# Side-chain replacements in a minibinder against a Pontosvirinae protein

The target was the coil containing protein from Pontosvirinae, possibly a single domain of it.

Target sequence: MFPNKHNAVFAKKMCMMSVYQLECEVRVCERQLKLPFLRKDTYDWGPGVGKYHYSHKTRMALVKCIPMWAERILLIEDYLPMAKLMED

Starting binder sequence: MDYQRIVDAINEVLGLSDEEFNEANVARMSDEKLVETGEAVIRNFEGGSDLPEAGLEMKMRNFRSKSRARKVRILVRLFRFLKRELAR

Here is the predicted structure of the unmutated complex.
């Protein structure tokens, strides 16, 4: 699979990020991967947004993003061992 | 991550063959060679991607600022890591 433009831009940004930032980004990606599979028809989007119905259209759009988030995790995890060694 | 490219860059700095590449060489390096080696590693993250120069400069500056003992420890661990990964 060829990298999409979004992940090519992310790969450049990743080299600017600290180990802490990269570990946080993995958690963000993991959360994104869970969104398409939430059981409820509604999801609490947080303060100021509230609970909204998870339409079929929205769920399918999130499913289409799964490869992007998964590839991002792989990019980070490939880089992270070297980054950890080089940071204090 | 292209670990062989990183080893090639290290060997160019140190004048070594792959067979001579070994963490035992690190403690004998001058301070200048430790810096050159660490910078070569940092420049070769992501195997020839168009990396943001400002971020690379910051990472190289951070490595240069570390004590000699810290540089030695980091590079010993890095050389061991690279040997393990290339042996797979």
């Amino acid at each position: 699979m060829f990298p999409n433009k979004h992940n090519a831009v992310f790969a450049k940004k990743m080299c600017m990020m600290s180990v802490y930032q990269l570990e946080c980004e993995v958690r963000v990606c993991e959360r994104q991967l869970k969104l398409p599979f939430l059981r409820k028809d509604t999801y609490d989007w947080g303060p100021g947004v509230g609970k909204y119905h998870y339409s079929h259209k929205t769920r399918m759009a999130l499913v289409k993003c799964i490869p992007m988030w998964a590839e991002r995790i792989l990019l980070i995890e490939d880089y992270l061992p070297m980054a950890k060694l080089m940071e204090d | 991550m292209d670990y062989q490219r990183i080893v090639d860059a290290i060997n160019e700095v140190l004048g070594l063959s792959d067979e001579e590449f070994n963490e035992a060489n690190v403690a004998r390096m001058s301070d200048e060679k430790l810096v050159e080696t660490g910078e070569a590693v940092i420049r070769n993250f992501e195997g020839g991607s168009d990396l943001p120069e400002a971020g690379l400069e910051m990472k190289m500056r951070n490595f240069r600022s570390k004590s000699r003992a810290r540089k030695v420890r980091i590079l010993v661990r890095l050389f061991r890591f690279l040997k393990r990964e290339l042996a797979r």

All structures and binding outcomes described here were computed, not measured.

## Round 1

Binder Leu78, which rested against target Met82 from helix 5, was changed to Arg. Computed binding fell sharply relative to the starting design, which remained the reference. No reliable pose emerged, probably because a charged side chain suited this nonpolar site poorly.

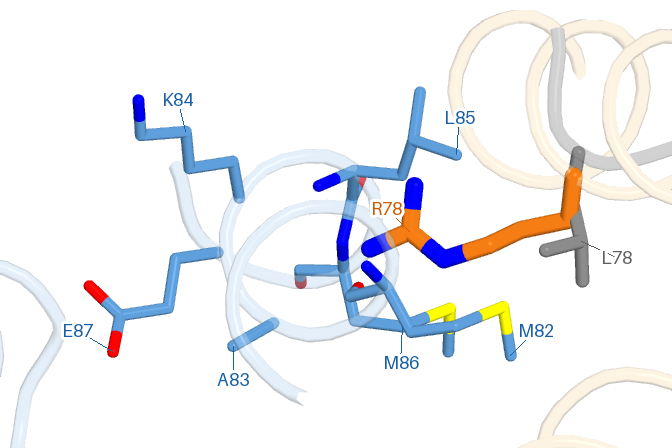
Leu78 to Arg overlaid on the reference pose, with the old side chain gray, the new one orange and target residues Met82 to Glu87 blue. In every panel, a dashed line is a polar contact in that particular model; the text counts only contacts that most of the models share.

## Round 2

Met1 to Lys was paired with Arg77 to Lys. Met1 had touched target Tyr79 and Met82 and made a backbone hydrogen bond to target Asp78, while Arg77 had grazed target Leu85. Computed binding went far down, and the binder could not be placed reliably. Lost methionine packing may have contributed, but neither replacement was tested alone.

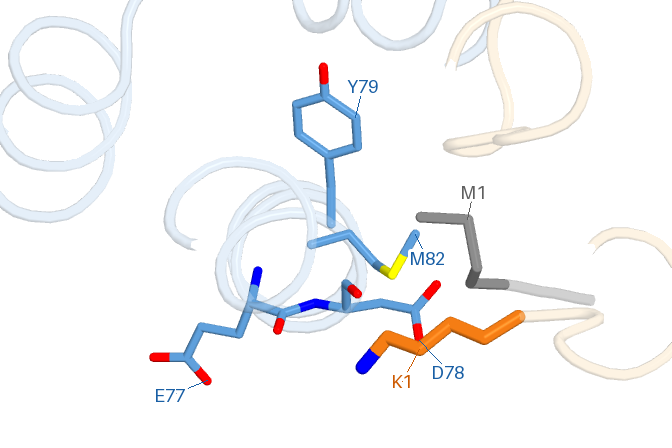
Met1 to Lys overlaid on the reference pose, near target Asp78, Tyr79 and Met82.

## Round 3

In helix 3, Glu46, which lay against target Cys15, was changed to Ile. Computed binding went up, and the variant became the reference. Ile46 contacted target Met14, Cys15 and Tyr79, and binder Asp50 gained a salt bridge to target Lys12. In this background, isoleucine plausibly covered nonpolar surface that had been left open.

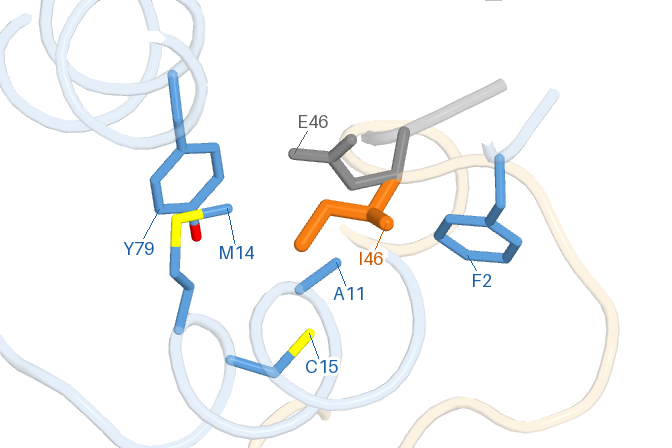
Glu46 to Ile, with target Met14, Cys15 and Tyr79.

## Round 4

Helix 5 received Arg73 to Pro and Leu78 to Met. Arg73 had formed a salt bridge with target Asp88, and Leu78 had touched target Met82. The result was a large drop in computed binding, with no dependable pose. Proline removes the charge and may have distorted the helix, although its effect was not separated from methionine's.

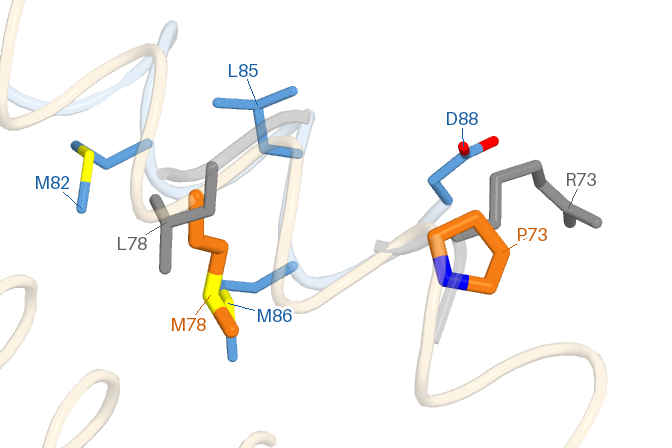
Arg73 to Pro and Leu78 to Met overlaid on the reference pose, near target Met82 and Asp88.

## Round 5

Phe45 to Lys replaced a helix 3 ring that sat against target Tyr79, Met82 and Met86. Computed binding went down. Lys45 touched and hydrogen-bonded to target Tyr79 but lost both methionines. A new salt bridge from binder Lys59 to target Glu87 apparently could not offset the missing aromatic packing.

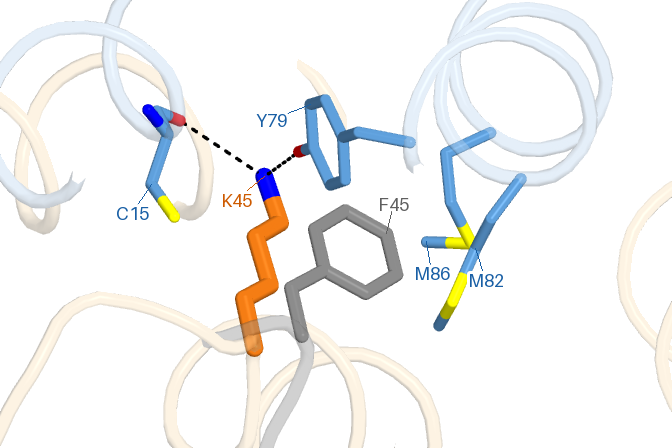
Phe45 to Lys, with target Tyr79, Met82 and Met86.

## Round 6

Gly55 in helix 4, in marginal contact with target Cys15 and Met16, was changed to Met. Computed binding dropped steeply, and the pose became uncertain. There was probably no room for a long side chain at this close approach.

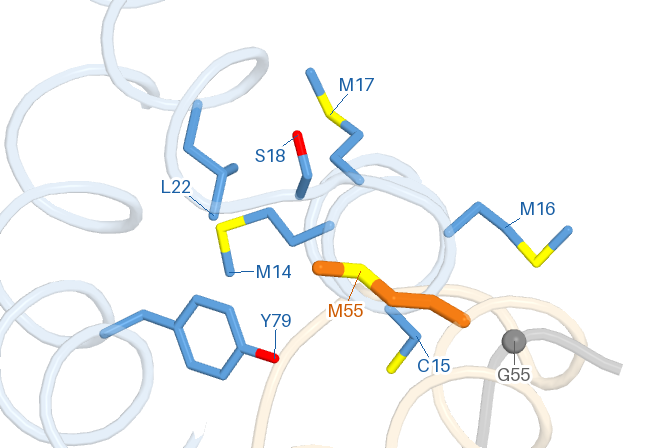
Gly55 to Met overlaid on the reference pose, near target Cys15 and Met16.

## Round 7

Arg77, which formed a salt bridge with target Asp88 in the current reference, was changed to Tyr. This sent computed binding far down and left no trustworthy pose. The rigid, bulky ring may have fitted poorly beside the target's C-terminus, but the contacts did not establish a cause.

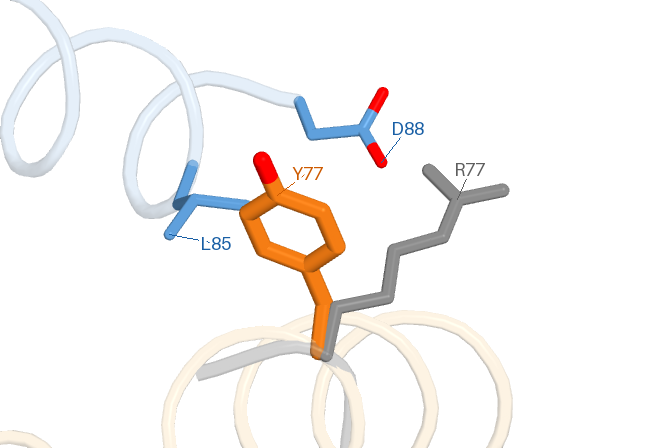
Arg77 to Tyr overlaid on the reference pose, near target Leu85 and Asp88.

## Round 8

Ser49 to Tyr and Asp50 to Gly were made where helix 3 meets a loop. Ser49 had no consistent target contact, and Asp50 had a salt bridge to target Lys12. Computed binding rose, and both replacements entered the reference.

Tyr49 reached target Ala11, Met14, Cys15, Leu75 and Tyr79 and hydrogen-bonded to target Asp78. Gly50 gave up the salt bridge, while binder Leu51 settled against target Cys15 and Met16. The ring likely filled an unused nonpolar patch, though glycine may also have helped the loop adjust.

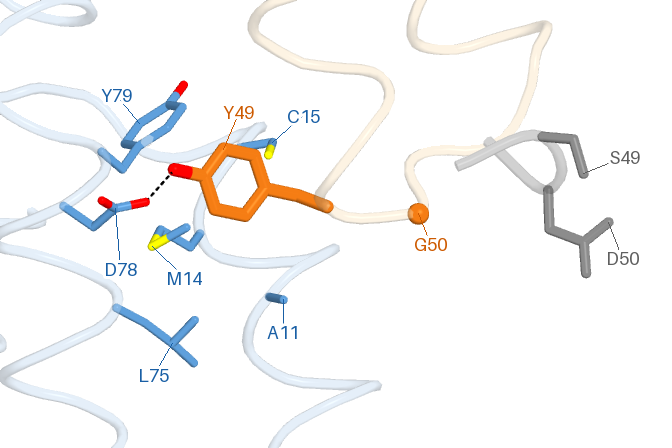
Ser49 to Tyr and Asp50 to Gly, with the old binder overlaid on the new pose, near target Met14, Cys15, Asp78 and Tyr79.

## Round 9

Ile46, now touching target Cys15 and Tyr79, was changed back to Glu. Computed binding went up, making this the new reference. Glu46 kept both contacts and added a hydrogen bond to target Tyr79. With binder Tyr49 covering the nearby nonpolar surface, a polar partner for that hydroxyl was perhaps worth more than isoleucine's packing, reversing the preference of round 3.

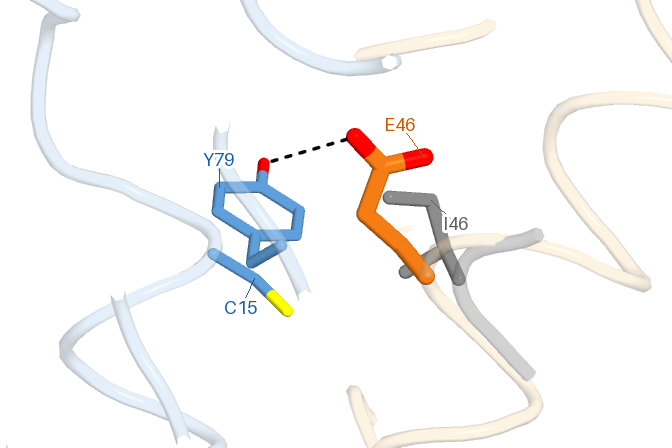
Ile46 to Glu, with target Cys15 and Tyr79.

## Round 10

Leu78 to Ile was combined with Arg80 to Lys. Leu78 had contacted target Met82, whereas Arg80 had no lasting target partner. Computed binding held about level, and the reference was kept. Ile78 touched target Met82 and Met86, and Lys80 stayed off the interface, consistent with both replacements preserving the original chemistry.

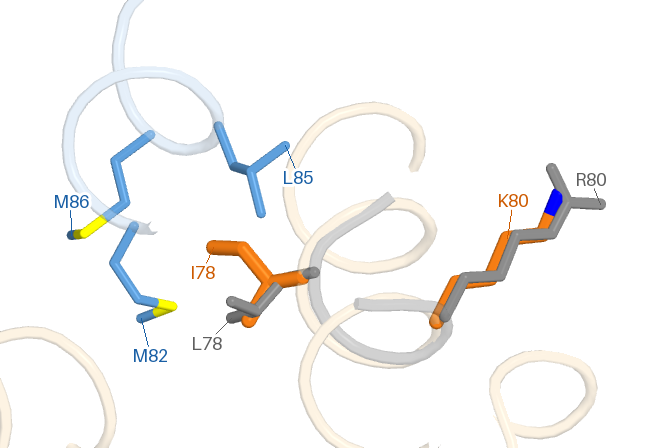
Leu78 to Ile and Arg80 to Lys, with target Met82, Leu85 and Met86.

## Round 11

Glu46 to Lys accompanied Leu78 to Arg. Glu46 had touched target Cys15 and hydrogen-bonded to target Tyr79, and Leu78 had met target Met82. Computed binding declined. Lys46 still bonded to target Tyr79, while Arg78 shifted to target Met86 and bonded to its backbone. Charge beside the methionines was a likely cost, as in round 1, though here a pose survived and Lys46's share was unknown.

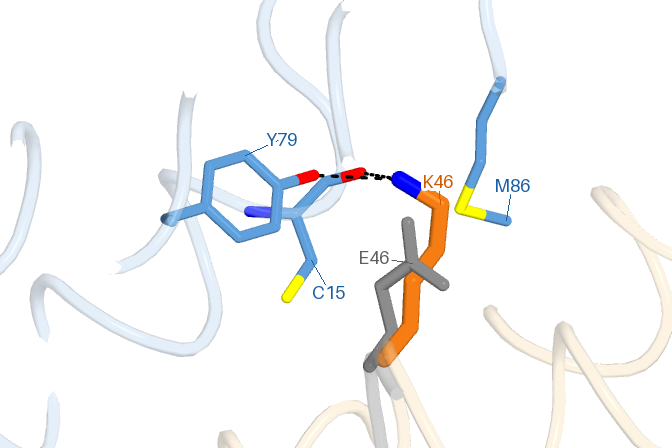
Glu46 to Lys, with target Cys15, Tyr79 and Met86.

## Round 12

Arg77 to Gly removed a side chain that lay on target Leu85 and paired with target Asp88. Computed binding was essentially unchanged, and the reference stood. Gly77 only brushed target Leu85. The salt bridge thus appeared dispensable here, suggesting that round 7 reflected the added ring more than the lost charge.

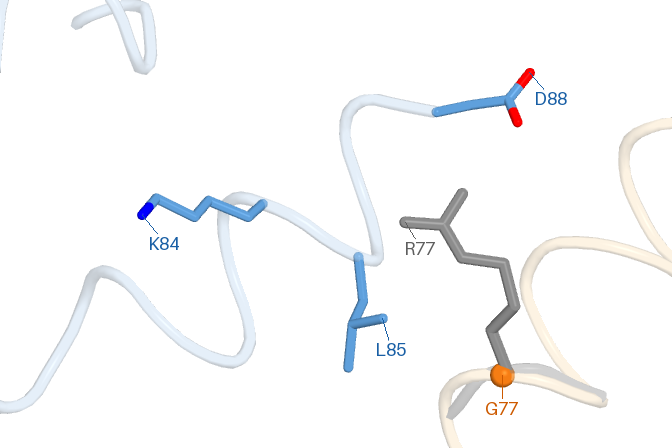
Arg77 to Gly, with target Lys84, Leu85 and Asp88.

## Round 13

Loop residue Pro52, which leaned on target Lys12, was changed to Asp. With computed binding about the same, the replacement was not retained. Asp52 made no stable target contact despite the nearby positive charge, so this position seemed to contribute little.

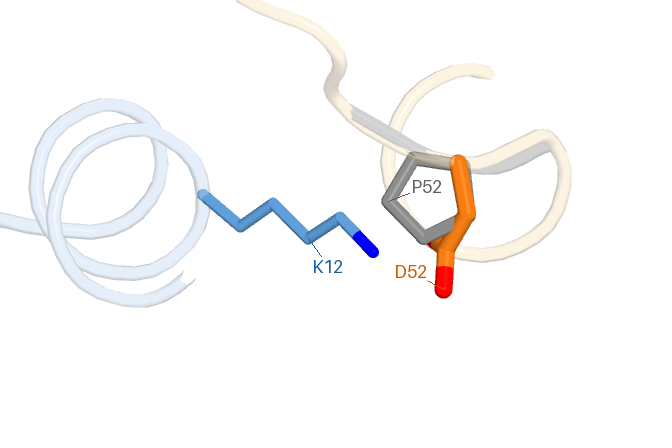
Pro52 to Asp, with target Lys12.

## Round 14

Gln4 to Arg altered a helix 1 position with no regular target contact. Computed binding stayed level, leaving the reference in place. Arg4 likewise found no target partner, which probably explained the neutral result.

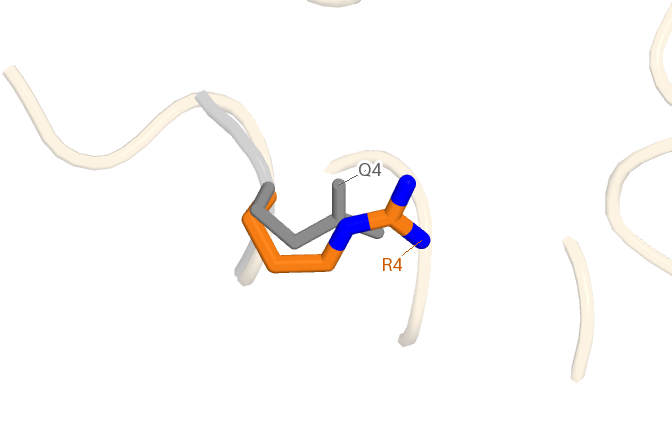
Gln4 to Arg, with no target residue close enough to show.

## Round 15

Tyr49 to Ser was tested with Arg70 to Glu in helix 5. Tyr49 had engaged target Met14, Cys15, Asp78 and Tyr79, and Arg70 had hydrogen-bonded to the backbone of target Asp88. A large fall in computed binding followed, without a credible pose. Loss of the ring, repulsion between binder Glu70 and target Asp88, or both could have been responsible.

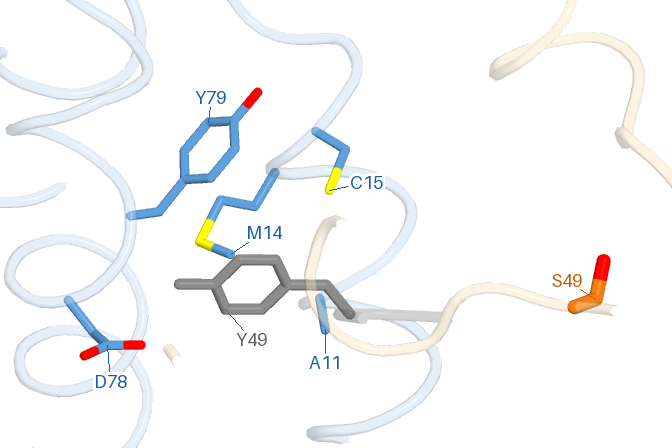
Tyr49 to Ser overlaid on the reference pose, near target Met14, Cys15, Asp78 and Tyr79.

## Round 16

Leu78, in contact with target Met82, was changed to Ile on its own. Computed binding showed no clear change, and the reference was retained. Ile78 rested on target Met86 instead, apparently trading one nonpolar contact for a comparable one.

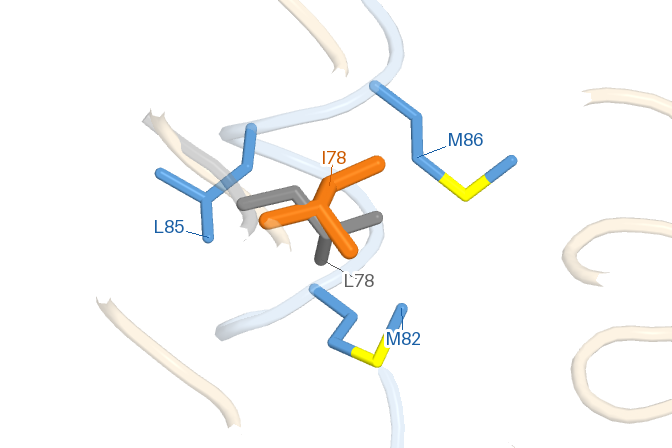
Leu78 to Ile, with target Met82, Leu85 and Met86.

## Round 17

Tyr49 to Phe removed the hydroxyl from a residue that touched target Met14, Cys15 and Tyr79 and hydrogen-bonded to target Asp78 and the Tyr79 backbone. Computed binding remained about the same, so the reference kept tyrosine. Phe49 preserved the packing without those hydrogen bonds, implying that the ring mattered more than the hydroxyl.

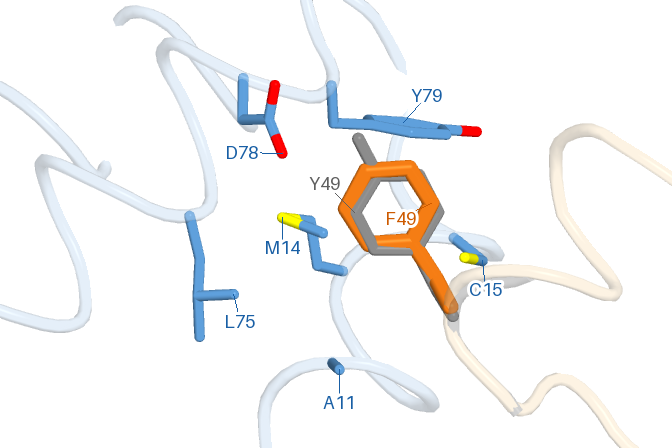
Tyr49 to Phe, with target Met14, Cys15, Asp78 and Tyr79.

## Final design and target preferences

The round 9 variant was the best overall, with computed binding far above that of the start. Its only net replacements were Ser49 to Tyr and Asp50 to Gly.

Final binder sequence: MDYQRIVDAINEVLGLSDEEFNEANVARMSDEKLVETGEAVIRNFEGGYGLPEAGLEMKMRNFRSKSRARKVRILVRLFRFLKRELAR

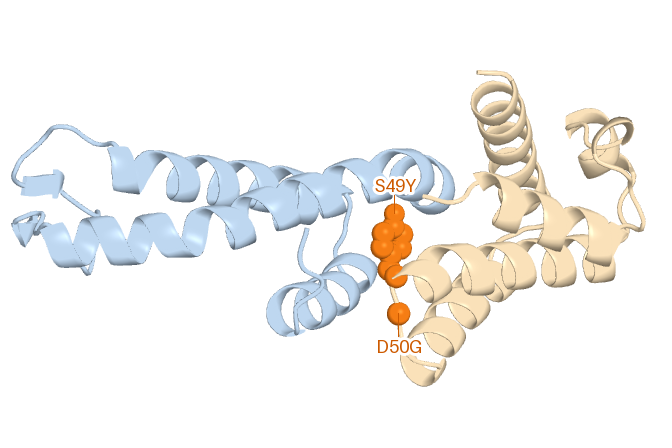
The final complex, with the target pale blue, the binder pale orange and side chains that differ from the start as orange spheres.

The predictions favored nonpolar coverage of two target patches, one at Met14 to Met16 and the other around Tyr79, Met82 and Met86. On the binder, this meant Phe45, Tyr or Phe at position 49 (tested only alongside Gly50), and Leu or Ile at position 78. Binder position 46 depended on its neighbors: Ile was preferred with Ser49 and Asp50, but Glu with Tyr49 and Gly50. Binder positions 4, 52 and 80 tolerated the replacements tried, and position 77 could lose its salt bridge.

The predictions disfavored positive charge at binder positions 45 and 78, a long side chain at 55 and tyrosine at 77. Lys1, Ser49, Glu70 and Pro73 in the binder also warranted caution, although each was introduced only as half of a pair that sharply lowered computed binding.